# Tuning a minibinder against a bacterial PIN domain protein

The target, a bacterial PIN domain-containing protein: MSSSIAIVKWRGSCPSPPRATAAGGWSAAWPAPRRSAATSRRRSRLPTPGSRTPRDVKYLLDTQAWLWSVLDHPRLSRRARVALRAVPAQERVGIAAISLKEAAWHLARGRVVVDEDFGPWPLWLRTAASSPHIEVLPLTVDVAIESEQLGDSFPPDPADRLIAATARVQDLTLITSDRHIQKSGAVRTLW

The starting design, a 64-residue minibinder: SRLRRRYLRLFLRLSGFPGLPAASFAADDDDGLSELGFSPEELAVFLRQFEEWFEKVKELRRQQ

The two are predicted to dock like this:
Amino acid sequence: MSSSIAIVKWRGSCPSPPRATAAGGWSAAWPAPRRSAATSRRRSRLPTPGSRTPRDVKYLLDTQAWLWSVLDHPRLSRRARVALRAVPAQERVGIAAISLKEAAWHLARGRVVVDEDFGPWPLWLRTAASSPHIEVLPLTVDVAIESEQLGDSFPPDPADRLIAATARVQDLTLITSDRHIQKSGAVRTLW
Amino acid sequence: SRLRRRYLRLFLRLSGFPGLPAASFAADDDDGLSELGFSPEELAVFLRQFEEWFEKVKELRRQQ
């Protein structure tokens, strides 16, 4: 058993990070933004040329799938494993910038424990994110806008919205185990 | 070195490969990687990428 390489222990089921309160109303003078379904209908079909990554990235891992992949965790689906193994060495697999924040949240609270041989968790996260086979995709203005145009059936979690929006802006297939995201139809998924 | 081998195995996981059995590194070189089905050209690219990444990792470790 190669359990000593990158040994990362799960401390039970890792819940999602606490969801932000959905109210934009901590200030009585600040109304919640209205959704603009009309804005998303036609103009979102053509991403700006500057918003696409120049290298071949076909897949985006959500945070949980990324961590399971790094851990060689049995919960990573067989279809996801096959897809990731099929990515050529000169291509990359994407993660959204928000996944770095989510990973840090889990590591800081001991919900994900890394092998001490790799140093403290901040070093591990820097190490993992610097891999030449991972492309960290930015939170751009287009991603922020798209995250509010995913449709009424898409789950409310802000991180999930940013991840799905990243996949849509970059025209990627999202690798995710989340059935609500899969059923939303807002983004192409694989599991 | 032992540290290099541990980071090589981490690099494999970060690159989308499942963990290799520990026995795959029976020699002092990277012969165990040939069991992953790399062509010689693919292996050379992979190892060059690993060495460049590992140098960055060593610098990150010094900054801790």

In the starting model, the binder's first and third helices lay across a largely helical face of the target. That face offered hydrophobic surface at Val70, Phe118 and Leu123, an acidic patch at Asp115 and Asp117, and a stretch from Thr127 to His133 with both packing and hydrogen-bonding sites. All structures and changes in binding described here were computed, and none was checked by experiment.

## 1. Trp53Asp

Trp53Asp made a far poorer predicted binder. From the binder's third helix, the tryptophan had packed against target Thr127, Ser130 and Pro132, hydrogen bonding to Ser130 and the Thr127 backbone. The variant could not be placed reliably on the target, probably because a small, charged aspartate replaces neither the broad ring nor its hydrogen-bond donor.

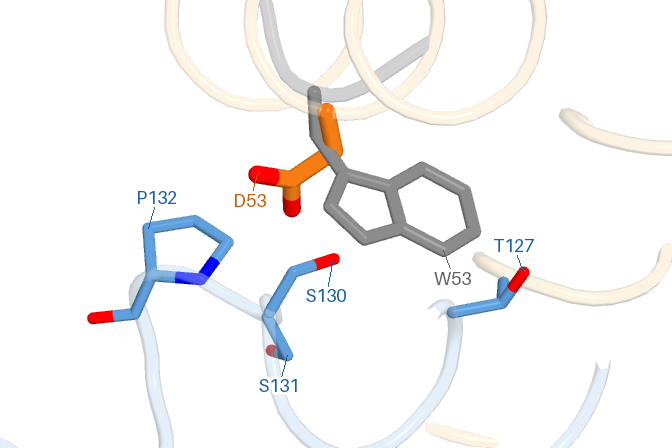
Trp53Asp laid onto the earlier pose near target Thr127, Ser130 and Pro132, with the old side chain gray, the new one orange and target residues blue. Dashes in these pictures mark polar contacts in a single prediction; the discussion ignores those that don't recur across predictions.

## 2. Arg61His

With Arg61His, predicted affinity decreased. Near the end of the third helix, the arginine had rested on target Leu123 and hydrogen bonded to the Asp117 backbone. Histidine is shorter and may have lacked the reach to do both, though the variant's pose was too uncertain to tell.

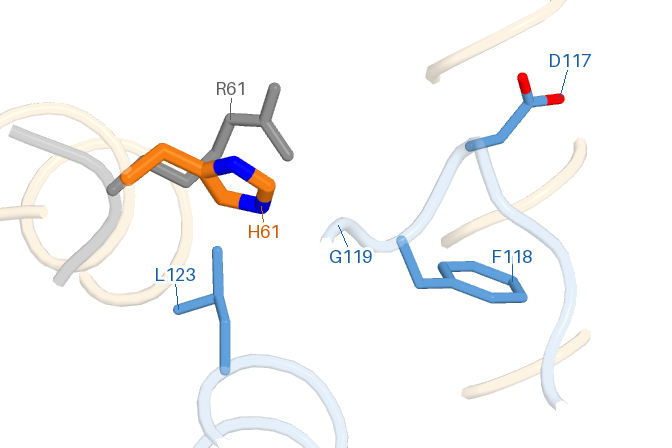
Arg61His beside target Asp117, Phe118 and Leu123.

## 3. Arg6Lys

Arg6Lys improved predicted binding and became the current lead. On the first helix, lysine preserved the salt bridges to target Asp115 and Asp117 and the packing on Phe118, giving up a hydrogen bond to the Ser4 backbone.

Elsewhere, binder Leu3 gained contact with target Asp117, and binder Arg13 exchanged its salt bridge to Asp72 for a hydrogen bond to the Val70 backbone. The slimmer cation may have let the helix settle differently while still complementing the acidic patch.

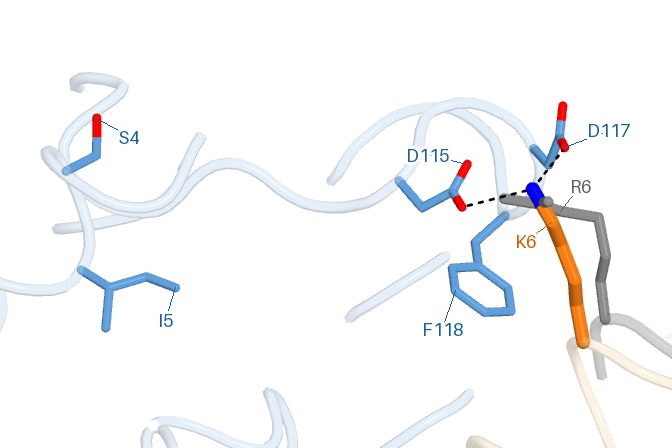
Arg6Lys with target Asp115, Asp117 and Phe118.

## 4. Ser15Ala, Gly19Ser and Phe46Arg

Together, Ser15Ala, Gly19Ser and Phe46Arg gave a better predicted binder, and all were carried forward. Ala15, on the first helix, still touched target His133 but lost serine's hydrogen bond to it. In the following loop, Ser19 bonded to target Asp72, as the glycine backbone had done.

On the third helix, Arg46 left phenylalanine's place against His133 to reach target Ala89 and the Val87 backbone, while binder Gln49 gained a bond to the Ala89 backbone. A long hydrogen-bond donor plausibly suited this loop's carbonyls, but no substitution could be credited alone.

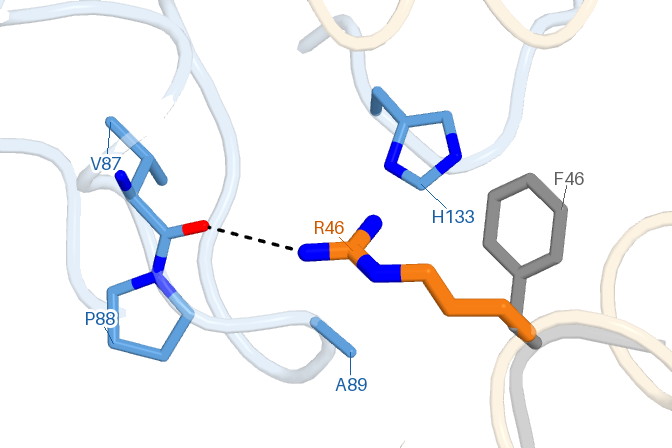
Phe46Arg near target Val87, Ala89 and His133.

## 5. Leu14Gln

Predicted binding was essentially unchanged by Leu14Gln, so the current lead stayed. On the first helix, leucine had packed against target Val70, Ala128 and Ser131. Glutamine kept the Val70 contact and hydrogen bonded to Trp66 and the Ala128 backbone, while binder Arg2 lost its salt bridge to target Asp117. The new bonds may have just repaid the cost of taking an amide out of water.

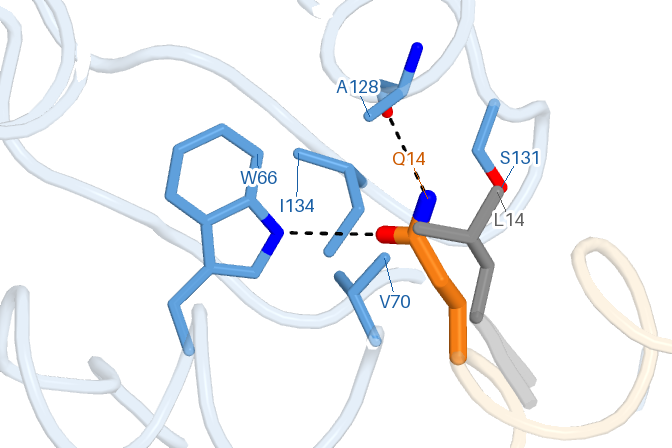
Leu14Gln among target Trp66, Val70, Ala128 and Ser131.

## 6. Arg2Leu, Leu3Ala, Leu14Met and Arg46Ala

Combining Arg2Leu, Leu3Ala, Leu14Met and Arg46Ala sharply reduced predicted affinity. Met14 kept leucine's packing partners, but the other new residues made no lasting contact. Gone were the Arg2 salt bridge and Leu3 packing at target Asp117, along with Arg46's hold on Val87 and Ala89. These losses at the interface's edges seemed a likelier cause than the methionine.

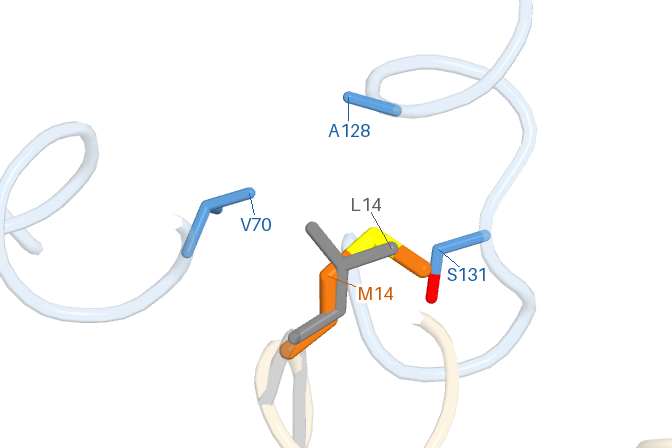
Leu14Met by target Val70, Ala128 and Ser131, with the old binder laid onto the new pose.

## 7. Tyr7Leu, Gln49Phe and Trp53His

The variant carrying Tyr7Leu, Gln49Phe and Trp53His was much less likely to bind, by the model, and had no dependable pose. Tyr7, on the first helix, had spanned target Phe118 and Thr127, and Gln49 had bonded to the Ala89 backbone. Phenylalanine's side chain cannot make that bond, and histidine offers less surface than tryptophan. The earlier aspartate result made position 53 a suspect, though any of these changes could have contributed.

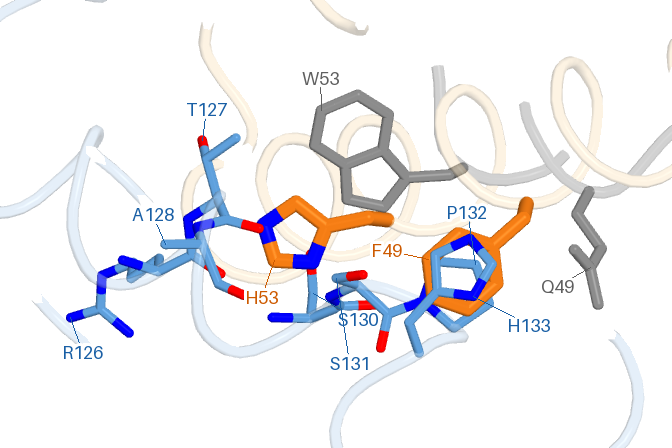
Trp53His and Gln49Phe laid onto the earlier pose near target Thr127, Ser130, Pro132 and His133.

## 8. Leu14Asn, Ala15Val and Val57Glu

Predicted affinity fell steeply with Leu14Asn, Ala15Val and Val57Glu, and the binder's placement became uncertain. Asparagine may have been too short to bond as glutamine had at position 14, and branched valine is less comfortable in a helix than alanine. On the third helix, glutamate put a charge where Val57 had packed against target Thr127. These possible costs could not be separated.

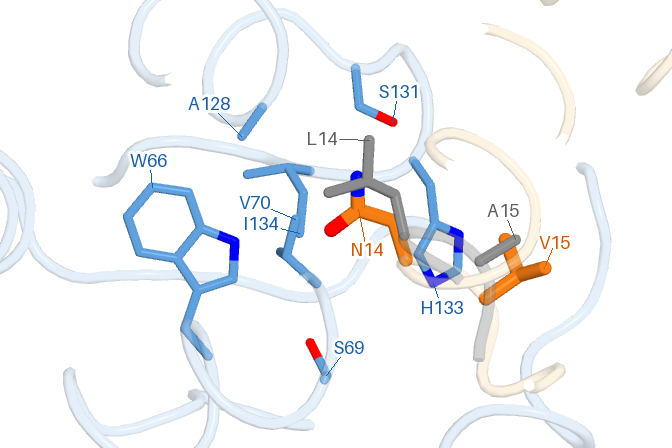
Leu14Asn and Ala15Val near target Trp66, Val70, Ala128 and His133.

## 9. Tyr7His, Phe11Val, Ala15Tyr and Phe17Trp

Tyr7His, Phe11Val, Ala15Tyr and Phe17Trp together produced a poorer predicted binder. His7 held target Phe118 but lost Thr127, and Val11, also on the first helix, held Pro132 but lost His133. Tyr15 still touched His133 and added a backbone hydrogen bond with target Arg85, on which the loop residue Trp17 packed as phenylalanine had. Larger rings at 15 and 17 apparently did not compensate for smaller side chains at 7 and 11.

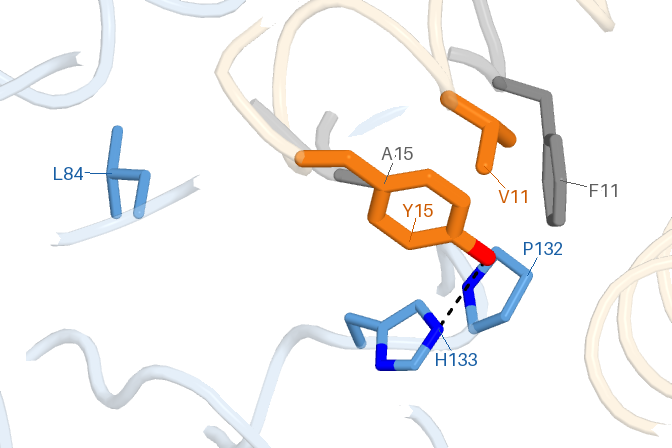
Ala15Tyr and Phe11Val with target Leu84, Pro132 and His133.

## 10. Leu3Val, Phe17Tyr and Trp53Arg

With Leu3Val, Phe17Tyr and Trp53Arg, predicted binding was greatly reduced, and no trustworthy pose emerged. Leu3 had touched target Asp117 and Phe17 had lain on Arg85, and both received fairly conservative replacements. The likelier problem was again position 53: arginine can donate hydrogen bonds, but is a poor substitute for a rigid aromatic surface against target Thr127 and Pro132.

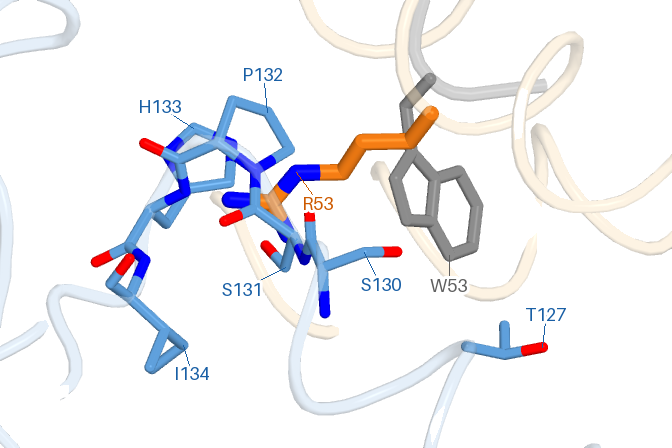
Trp53Arg laid onto the earlier pose beside target Thr127, Ser130 and Pro132.

## 11. Tyr7Lys

Tyr7Lys alone made the design far less likely to bind, by the model. Tyrosine had packed on target Phe118 and Thr127, whereas lysine only grazed Asp117 and Phe118. Binder Arg2 also lost its salt bridge. Although lysine suited neighboring position 6, this spot appeared to need packing surface more than another positive charge.

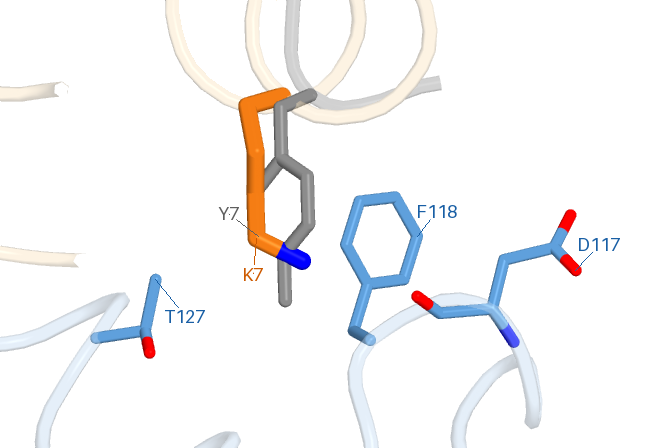
Tyr7Lys near target Asp117, Phe118 and Thr127.

## 12. Arg13Tyr, Val45Thr and Gln49Gly

Predicted affinity decreased with Arg13Tyr, Val45Thr and Gln49Gly. Tyr13 still packed on target Val70 and Asp72 but lost the hydrogen bond to the Val70 backbone. On the third helix, Thr45 settled against Ala89, which valine had only brushed, while Gly49 gave up the bond to that residue's backbone. The Arg2 salt bridge also disappeared. Lost polar contacts and glycine's tendency to loosen helices may both have mattered.

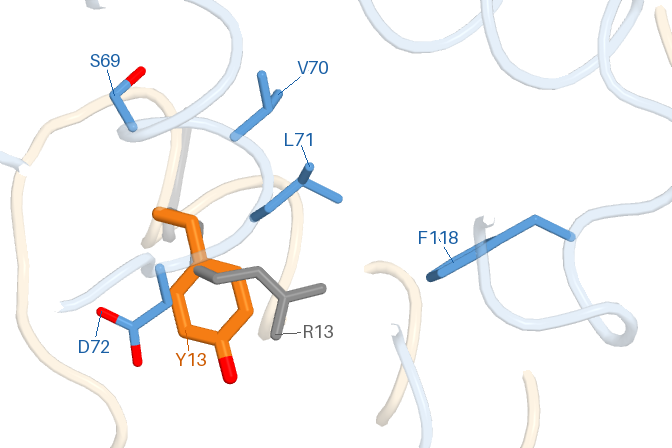
Arg13Tyr beside target Val70 and Asp72.

## 13. Tyr7Phe, Leu10Phe, Leu60Ile and Arg61Lys

The set of Tyr7Phe, Leu10Phe, Leu60Ile and Arg61Lys reduced predicted binding. On the first helix, Phe10 extended leucine's contact with target Phe118 to Val70, Trp124, Thr127 and Ala128. On the third, Ile60 added Leu123 to its contact with Arg126.

However, Phe7 lost target Thr127, Lys61 lost the bond to the Asp117 backbone, and the Arg2 salt bridge broke. The extra packing seemingly failed to offset these losses, or the bulky Phe10 crowded its neighbors.

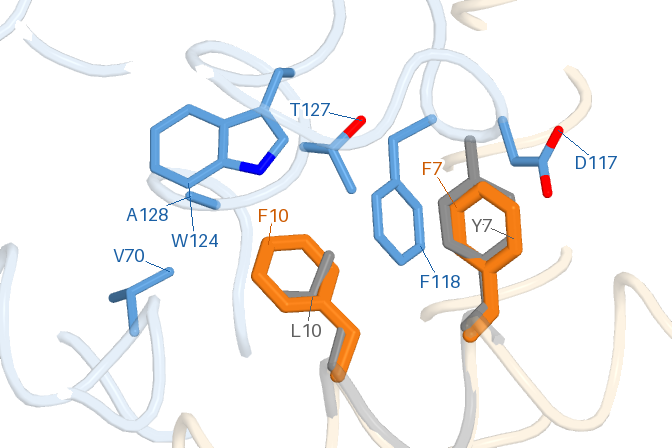
Leu10Phe and Tyr7Phe among target Val70, Phe118, Trp124 and Thr127.

## 14. Leu10Met, Arg13Ala, Leu14Gln and Phe17Tyr

Predicted affinity increased with Leu10Met, Arg13Ala, Leu14Gln and Phe17Tyr, and this variant became the current lead. Met10 left target Phe118 for Val70, Trp124, Thr127 and Ala128. Gln14 hydrogen bonded to Trp66 and the Ala128 backbone as it had alone, and now to Ser131 too. Ala13 kept only its contact with Asp72, and Tyr17 stayed on Arg85.

The backbones of binder Phe11 and Ala15 also gained bonds to target His133 and Arg85, respectively. Since Leu14Gln had been neutral by itself, the gain presumably depended on its companions. Flexible methionine and small alanine may have let the helix seat more closely.

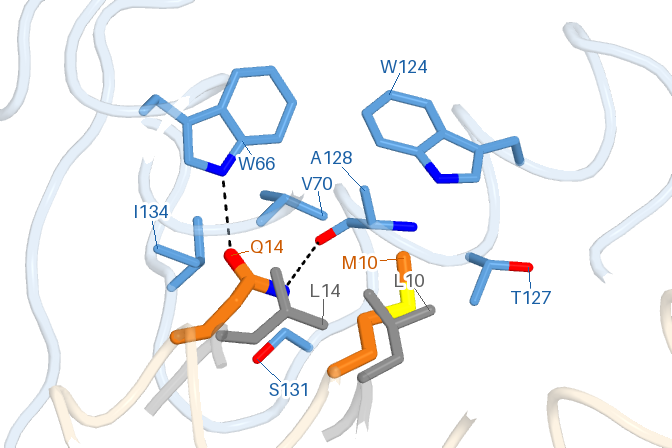
Leu14Gln and Leu10Met with target Trp66, Val70, Trp124, Ala128 and Ser131.

## 15. Leu60Phe

Leu60Phe left predicted binding about the same and was not kept. Leucine had packed on target Arg126, and phenylalanine also reached Thr127 and Ser130. The contacts did not explain why this wider footprint brought no gain.

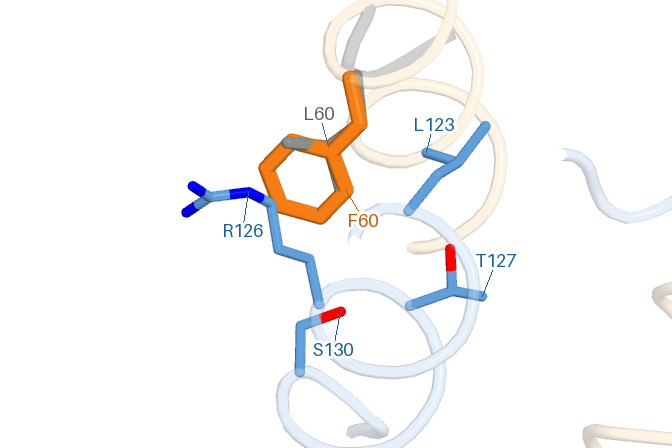
Leu60Phe near target Arg126, Thr127 and Ser130.

## What this target wants from a binder

The best design came from variant 14, had a confidently modelled interface, and was a far better predicted binder than the start: SRLRRKYLRMFLAQAGYPSLPAASFAADDDDGLSELGFSPEELAVRLRQFEEWFEKVKELRRQQ

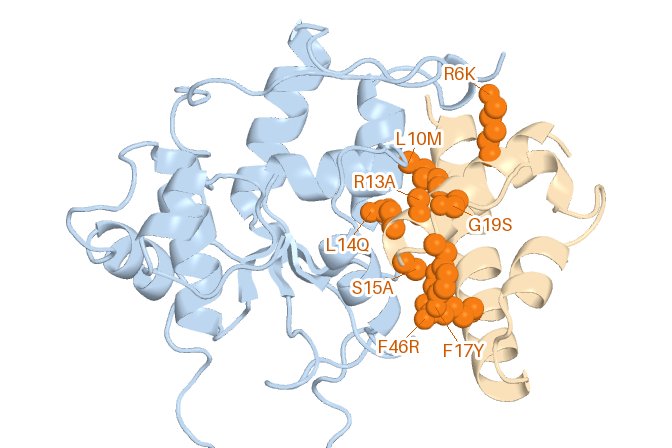
The final complex, with the target pale blue, the binder pale orange and side chains that differ from the start as orange spheres.

The predictions most clearly favored keeping two binder aromatics: Trp53 against the target's Thr127 to Pro132 stretch, and Tyr7 across Phe118 and Thr127. Every variant replacing either fared worse, and a charged residue at either was enough for a large predicted loss.

They also favored long, positive side chains by the target's acidic patch, with lysine preferred at binder position 6 and arginine over histidine at 61. Support for other choices came only from combinations: flexible, hydrophobic Met10 and hydrogen-bonding Gln14 near target Val70 and Ala128, Phe11 and a small residue at 15 against His133, and long, polar Arg46 and Gln49 by Ala89.

The predictions argued against stripping away edge contacts, or counting on bulk alone: larger rings at binder positions 10 and 60 touched more of the target without yielding a better predicted binder.